Mutations in a minibinder against bacterial alkylmercury lyase

Target, alkylmercury lyase: MIVPGRRRTTRACYKPCRMAEPRLMDRMFQRIMRGLVETGRAPHYAELARALGLSTDEGRLILHDVMQAYPIGWLHPETDYIASFPPLNNLPTQYRISARGEQRWFAQCGFEATSVTWLFPGETVRIDAPCLDCGDPVTVEMRDGRITWLDPPEIVGHLNYGFGASRGKPQFL

Starting binder, 64 residues: MDDDDDDDDGTVSLRRIFRDFSRRLARIFGRLWRLDDDDDDDESLFAEYRRLFSAIIFYFHIRR

Folding the sequences together gives this model.
């Protein structure tokens, strides 16, 4: 079974088997996250390139290095546009996040959504989502890593990743 | 309602999760906001960050 090259591009993007240097990867990652936090949207790769002092083409390649190394983030299919960069999603989701009086941020699960509190130091972050099973509204408010409000108070996390659950703890604890 | 259930039925306390992760999250996210990134070459910020968000997935559920 053979699937010829990528449908979006006819030119294979040959890269040596080397990723960008770790420091440059960190800088690209920081710029993506800062952009998402500041605006609710991921920056275009040309904006990222300018912020890092790179050519537009270099910025595109470094973005792809980052996305390849981040298996739970992805680009919109056949584009260079960021679709998901956990803990934030570039499109609206069921996990709606408000800060600074605006609902501009979105996550894909409860861990991602609650982690966002650390991206907004000193601010109250509000998360609105439907209950996994019944759809009733759930509200969680957090400030500086602390849960300050649960409505309803019976909210728990449902572990849907089989990894570690049979042991009573997440694997990396 | 501060019920500290272990995940014997696939559920986990929200407060307990953040007790377990808060130092790591605070350190990682503190590095995002530093103006100068003149760090040593111990561990890449991105490498640490991606491993964290690959480790646990949960969804909000109302326990009845």
């Amino acid at each position: 079974m053979i699937v010829p090259g990528r449908r979006r591009t006819t030119r294979a993007c040959y890269k040596p088997c080397r990723m960008a240097e770790p420091r440059l990867m960190d800088r690209m990652f920081q710029r993506i996250m800062r952009g998402l936090v500041e605006t609710g949207r991921a920056p275009h790769y040309a904006e990222l390139a300018r912020a890092l002092g790179l050519s537009t083409d270099e910025g595109r390649l470094i973005l792809h290095d980052v996305m390849q190394a981040y298996p739970i983030g992805w680009l919109h299919p056949e584009t260079d546009y960021i679709a998901s960069f956990p803990p934030l999603n570039n499109l609206p989701t069921q996990y709606r996040i408000s800060a600074r009086g605006e609902q501009r941020w979105f996550a894909q699960c409860g861990f991602e959504a609650t982690s966002v509190t650390w991206l907004f130091p000193g601010e109250t972050v509000r998360i609105d989502a439907p209950c996994l099973d019944c759809g009733d509204p759930v509200t969680v408010e957090m400030r500086d890593g602390r849960i300050t409000w649960l409505d309803p108070p019976e909210i728990v996390g449902h572990l849907n990743y089989g990894f570690g659950a049979s042991r009573g703890k997440p694997q990396f604890l | 309602m501060d019920d500290d259930d272990d995940d014997d039925d696939g559920t986990v306390s929200l407060r307990r999760i953040f007790r377990d992760f808060s130092r790591r999250l605070a350190r990682i996210f503190g590095r995002l906001w530093r103006l100068d990134d003149d760090d040593d070459d111990d561990e890449s910020l991105f490498a640490e960050y991606r491993r964290l968000f690959s480790a646990i997935i949960f969804y909000f559920h109302i326990r009845r």

All structures and binding effects described here come from computation, not from measurement.

(1) The first candidate combines L25M, S54F and F58W. Binder Leu25 rests on target Trp118, Ser54 grazes target Ile72, and Phe58 lies against target Gly110, Phe111, Gly157 and Leu159. Should these mutations be adopted, the target is predicted to be held more weakly, so the start remains the running best. Each new side chain finds extra packing, but binder Tyr49 leaves target Pro87 and Tyr59 leaves target Tyr95. The added bulk may displace these neighbors.

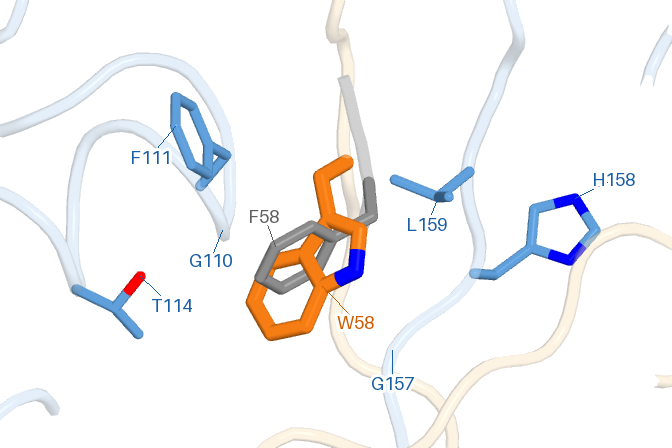
F58W beside target Gly110, Phe111 and Thr114, with the old side chain gray, the new one orange and target residues blue. The close-ups each come from a single predicted structure, whose polar contacts are dashed; the text goes by what most predictions agree on, which may be fewer bonds.

(2) F60S replaces a binder strand residue nestled among target Tyr95, Thr114, Ile127, Val138, Val140 and Ile155. Under F60S, the modelled interface becomes weaker, and the mutation is dropped. No reliable pose emerges; serine probably leaves this largely hydrophobic pocket unfilled.

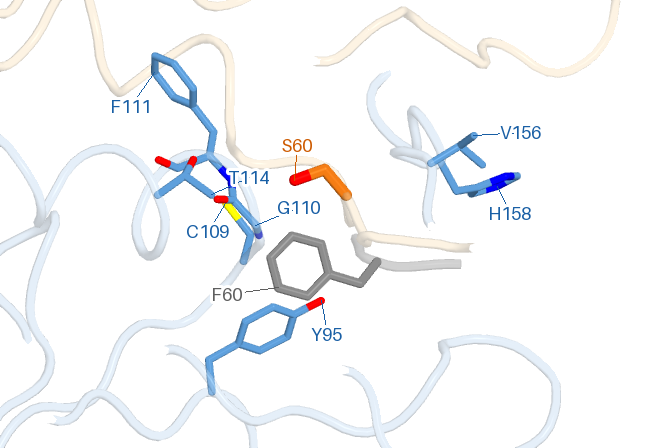
F60S, laid onto the earlier pose, near target Tyr95, Gly110 and Thr114.

(3) F21R, A26M and L32W alter the binder's first helix, where Phe21 contacts target Phe111, Ala26 brushes target Trp118, and Leu32 packs against target Phe29, Gln30 and Met33. This variant is predicted to leave the binder far less able to bind and is discarded. Its placement is uncertain. Charge beside an aromatic ring or crowding could be responsible, but the mutations cannot be separated.

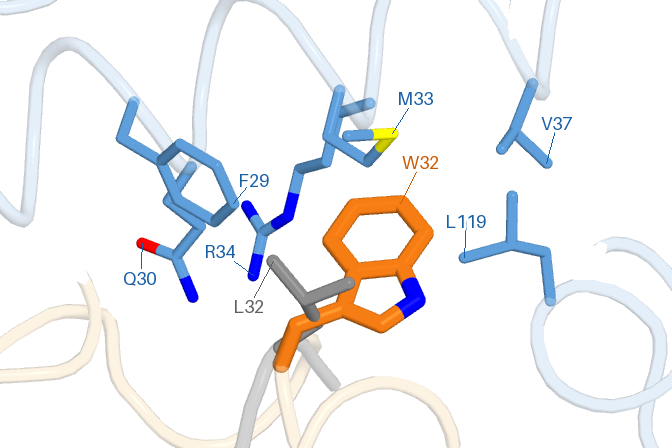
L32W near target Phe29, Gln30 and Met33.

(4) The next candidate carries R50K, A55F and R64H. Binder Arg50 hydrogen-bonds to the backbone of target Ala69, Ala55 skims target Phe163, and Arg64 forms a salt bridge with target Asp136. Swapping these in is expected to give a weaker binder, and none is kept. No dependable pose results, though shortening both arginines plausibly costs their polar contacts.

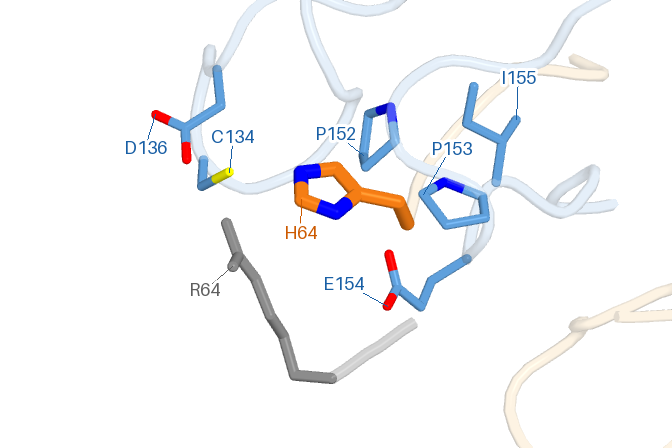
R64H, laid onto the earlier pose, near target Asp136 and Glu154.

(5) L32S alone changes the binder leucine lying on target Phe29, Gln30 and Met33. Should it be adopted, the computed hold on the target weakens, so leucine stays. The binder cannot be placed with confidence; a small polar side chain presumably covers this greasy helix face poorly.

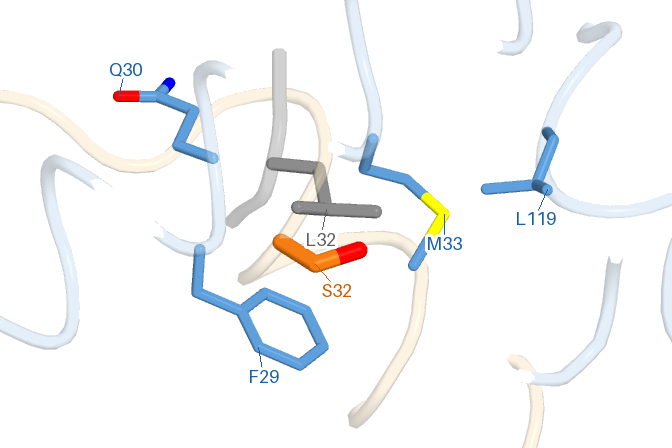
L32S near target Phe29, Gln30 and Met33.

(6) F53K accompanies H61K. Binder Phe53 touches target Pro87, Phe111, Glu112 and Ser115, while His61 hydrogen-bonds to target Asp133. Under this pair, the predicted interface becomes stronger, and the candidate becomes the running best. Lys53 forms a salt bridge with target Glu112; Lys61 forms another with Asp133 and keeps the backbone bond to target Val156. Charge complementarity is the likely benefit, though each lysine's share is unknown.

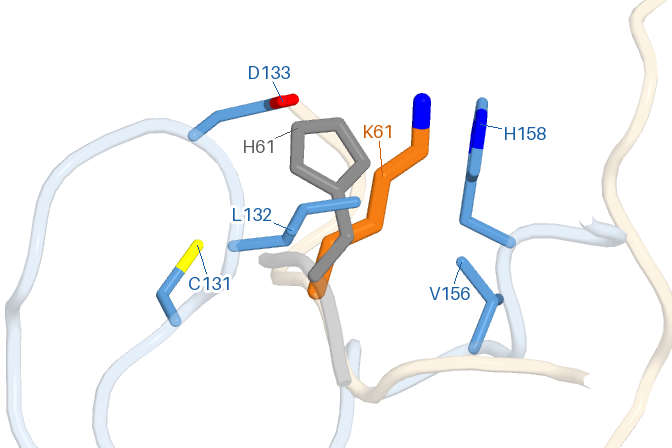
H61K beside target Asp133, Val156 and His158.

(7) Y59D removes a binder ring that lies against target Tyr95, Cys109, Leu132 and Asn160. The variant is thought to be less able to bind and is set aside. Asp59 hydrogen-bonds to target Tyr95 and the Gly110 backbone but loses the packing on Cys109 and Asn160. The new polar bonds apparently cannot replace the ring's broad surface.

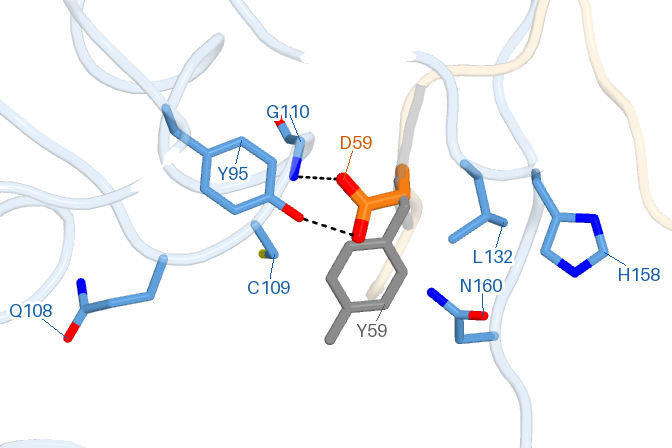
Y59D among target Tyr95, Cys109, Gly110 and Leu132.

(8) F46D falls in the binder's second helix, where Phe46 contacts target Met25, Asp26, Phe29, Ala69 and Tyr70. Swapping in aspartate is predicted to weaken binding, so phenylalanine remains. Asp46 reaches only target Phe29 and Tyr70. It probably sacrifices hydrophobic packing while bringing negative charge near target Asp26.

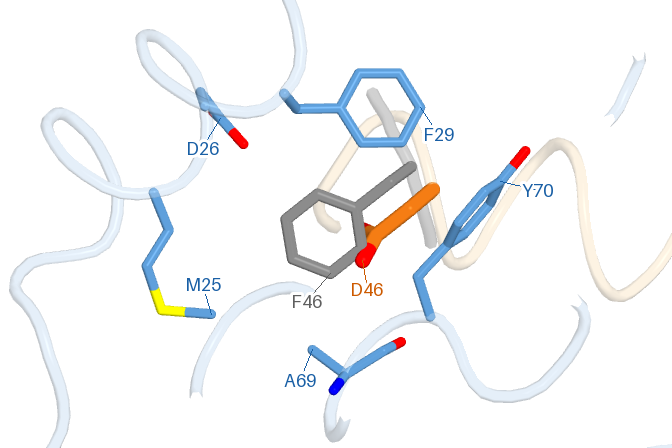
F46D near target Asp26, Phe29 and Tyr70.

(9) D40E, F58Y and K61E arrive together. Binder Asp40 has no lasting target contact, Phe58 sits on target Gly110 and Phe111, and Lys61 pairs with target Asp133. Should they be adopted, the target is expected to be held far more weakly; all are dropped. Neither Glu40 nor Tyr58 makes steady contact, Glu61 touches only target Leu132, and binder Tyr59 loses its backbone bond to target His158. Repulsion from Asp133 may unseat the strand, although the hydroxyl at 58 could contribute.

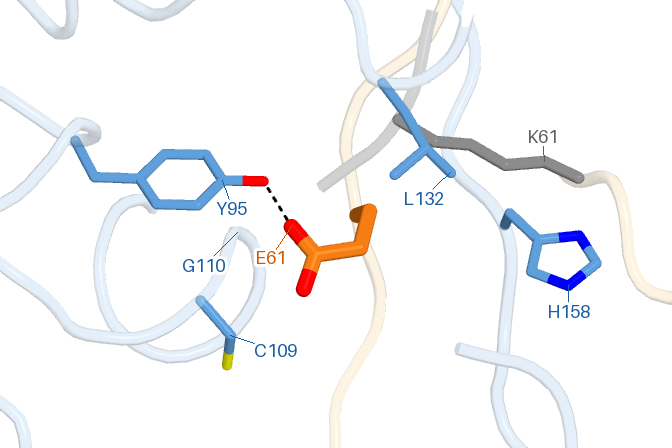
K61E, with the old binder laid onto the new pose, near target Tyr95, Leu132 and His158.

(10) K53F is paired with I57F. Binder Lys53 bridges to target Glu112, and Ile57 contacts target Cys109, Asn160 and Phe172. Under these mutations, the modelled interface is about as strong as before, and the running best stands. Phe53 regains its original packing, while Phe57 moves to target Ile72 and Ala165, giving up a backbone bond to Asn160. Gains and losses may cancel.

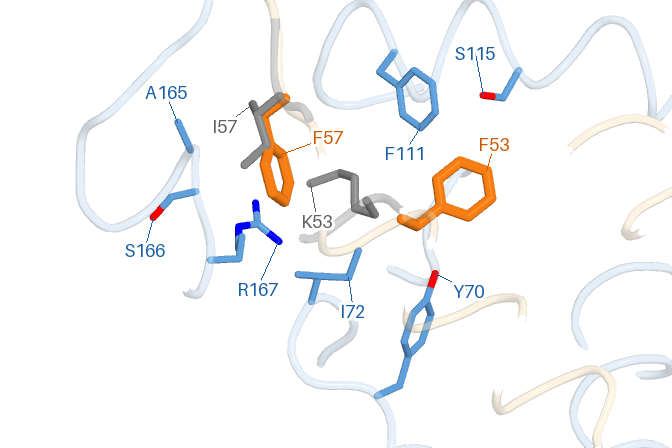
I57F and K53F near target Ile72, Phe111, Ser115 and Ala165.

(11) K53F now comes with G10N and I57H. Binder Gly10 makes a backbone bond to target Leu159, while Lys53 and Ile57 again engage target Glu112 and Asn160, respectively. This variant is predicted to be better able to bind and becomes the running best. Phe53 spreads across target Pro86, Pro87 and Phe111. Asn10 and His57 keep their backbone bonds and reach target Tyr161 and Phe163, respectively. Added packing with backbone pairing intact may explain the gain; the salt bridge at 53 appears dispensable.

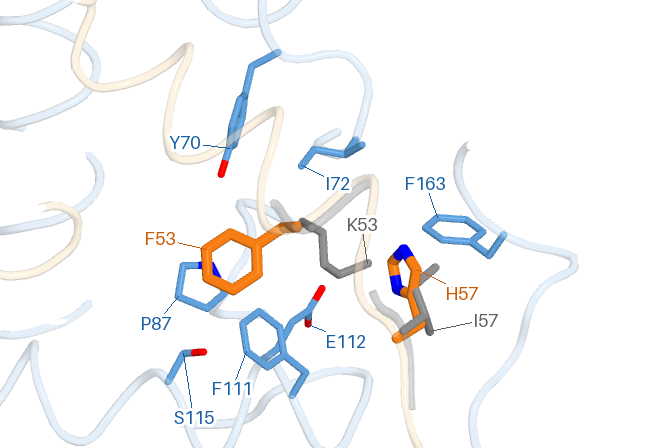
K53F and I57H near target Pro87, Phe111, Glu112 and Phe163.

(12) V12I is combined with K61E. Binder Val12 lies along target Gly157 and Leu159, and Lys61 pairs with target Asp133. Swapping in both is expected to leave a far weaker binder, and neither is retained. Ile12 keeps valine's contacts, but the pose shifts, and Glu61 settles by target Tyr95, Cys109 and Leu132, formerly partners of binder Tyr59. This suggests that the strand slips as like charges avoid each other.

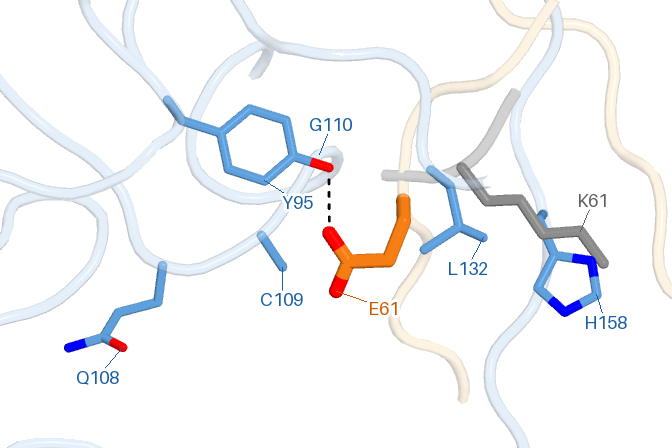
K61E, with the old binder laid onto the new pose, near target Tyr95, Cys109 and Leu132.

(13) R31Q changes a binder residue that only grazes target Gln30. Should it be adopted, the predicted hold is about equally tight, and it is not carried forward. Gln31 makes a hydrogen bond to Gln30 through its backbone, so the side chain here probably matters little.

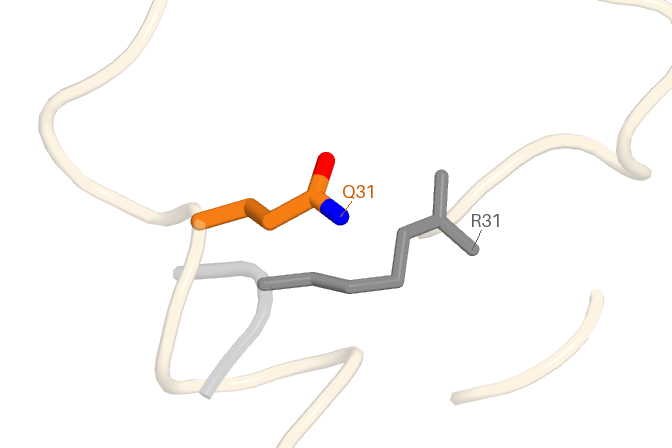
R31Q, with no target residue close enough to be drawn.

(14) A26M returns alongside H57W. Binder Ala26 now rests on target Trp118, and His57 touches target Phe163. Under this pair, the computed interface becomes weaker, and both are dropped. Met26 finds no new partner, while Trp57 trades target Phe163 for Cys109 and keeps its backbone bond to Asn160. These contacts do not clearly explain the decline.

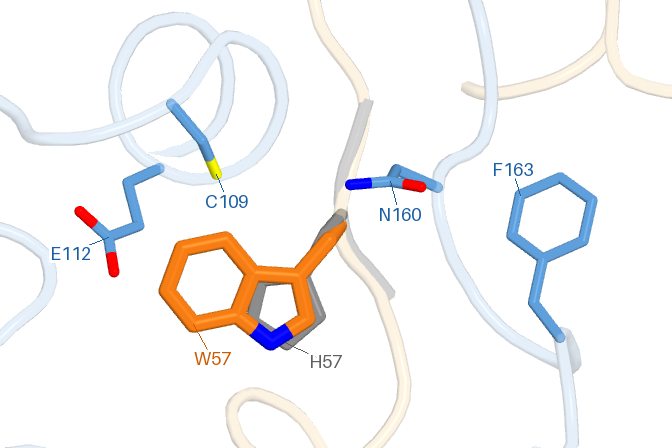
H57W near target Cys109, Asn160 and Phe163.

(15) The next candidate carries N10D, K61Y and I62P. Binder Asn10 contacts target Leu159 and Tyr161, Lys61 pairs with target Asp133, and Ile62 packs against target Cys131, Val138 and Pro152. The variant is thought to be far less able to bind and is discarded. No trustworthy pose emerges. Tyrosine cannot form the salt bridge, and proline may distort the strand, but no single cause is established.

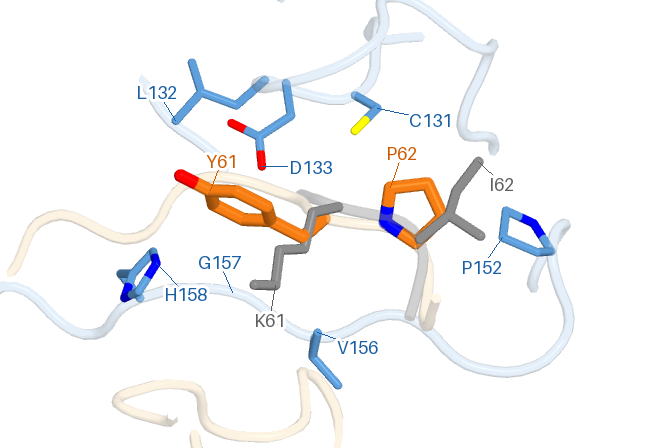
K61Y and I62P near target Cys131, Asp133 and Pro152.

(16) Y49F removes the hydroxyl from a binder ring set among target Phe29, Met33, Tyr70 and Pro87. Swapping in Y49F is predicted to give a stronger binder, which becomes the running best. Phe49 keeps all these partners except Pro87. The hydroxyl had no hydrogen bond to the target in the preceding best, so removing it probably suits this hydrophobic patch.

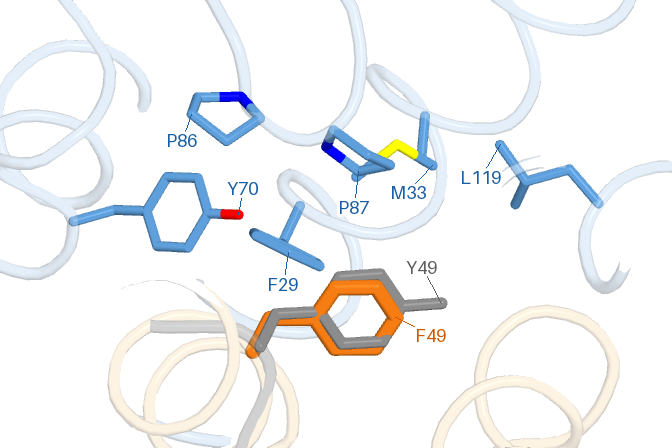
Y49F among target Phe29, Met33 and Tyr70.

Candidate 16 is the overall best, predicted to bind far better than the start. It carries G10N, Y49F, I57H and H61K, with position 53 restored to phenylalanine.

Final binder: MDDDDDDDDNTVSLRRIFRDFSRRLARIFGRLWRLDDDDDDDESLFAEFRRLFSAIHFYFKIRR

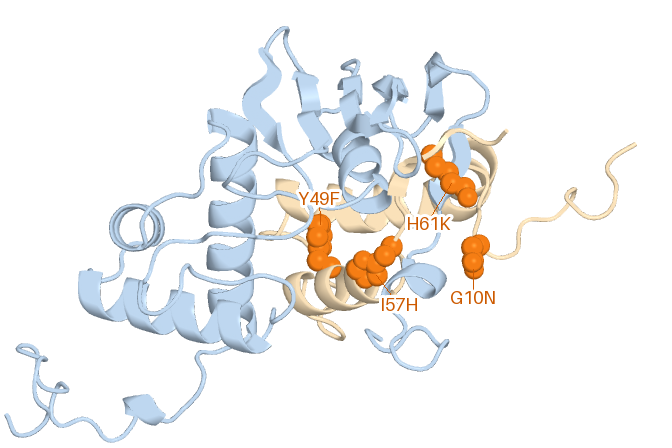
The final complex, with the target pale blue, the binder pale orange and side chains that differ from the start as orange spheres.

Against this target, the predictions favor a binder whose residues 58 to 63 pair with the target backbone, including His158 and Val156. They favor an aromatic ring at binder position 59, phenylalanine at 60 to fill the hydrophobic pocket, and lysine at 61 facing target Asp133. On the helices, they favor binder Leu32, Phe46 and Phe49 over the patch around target Phe29, Met33 and Tyr70. Position 53 accepts phenylalanine or lysine beside target Phe111 and Glu112, and position 31 tolerates glutamine.

The predictions disfavor serine at binder positions 32 and 60 and aspartate at 46 and 59. Glutamate at 61, proline at 62 and larger rings at 58 also look unfavorable, though each appears only in combination. Extra contacts alone do not ensure tighter predicted binding.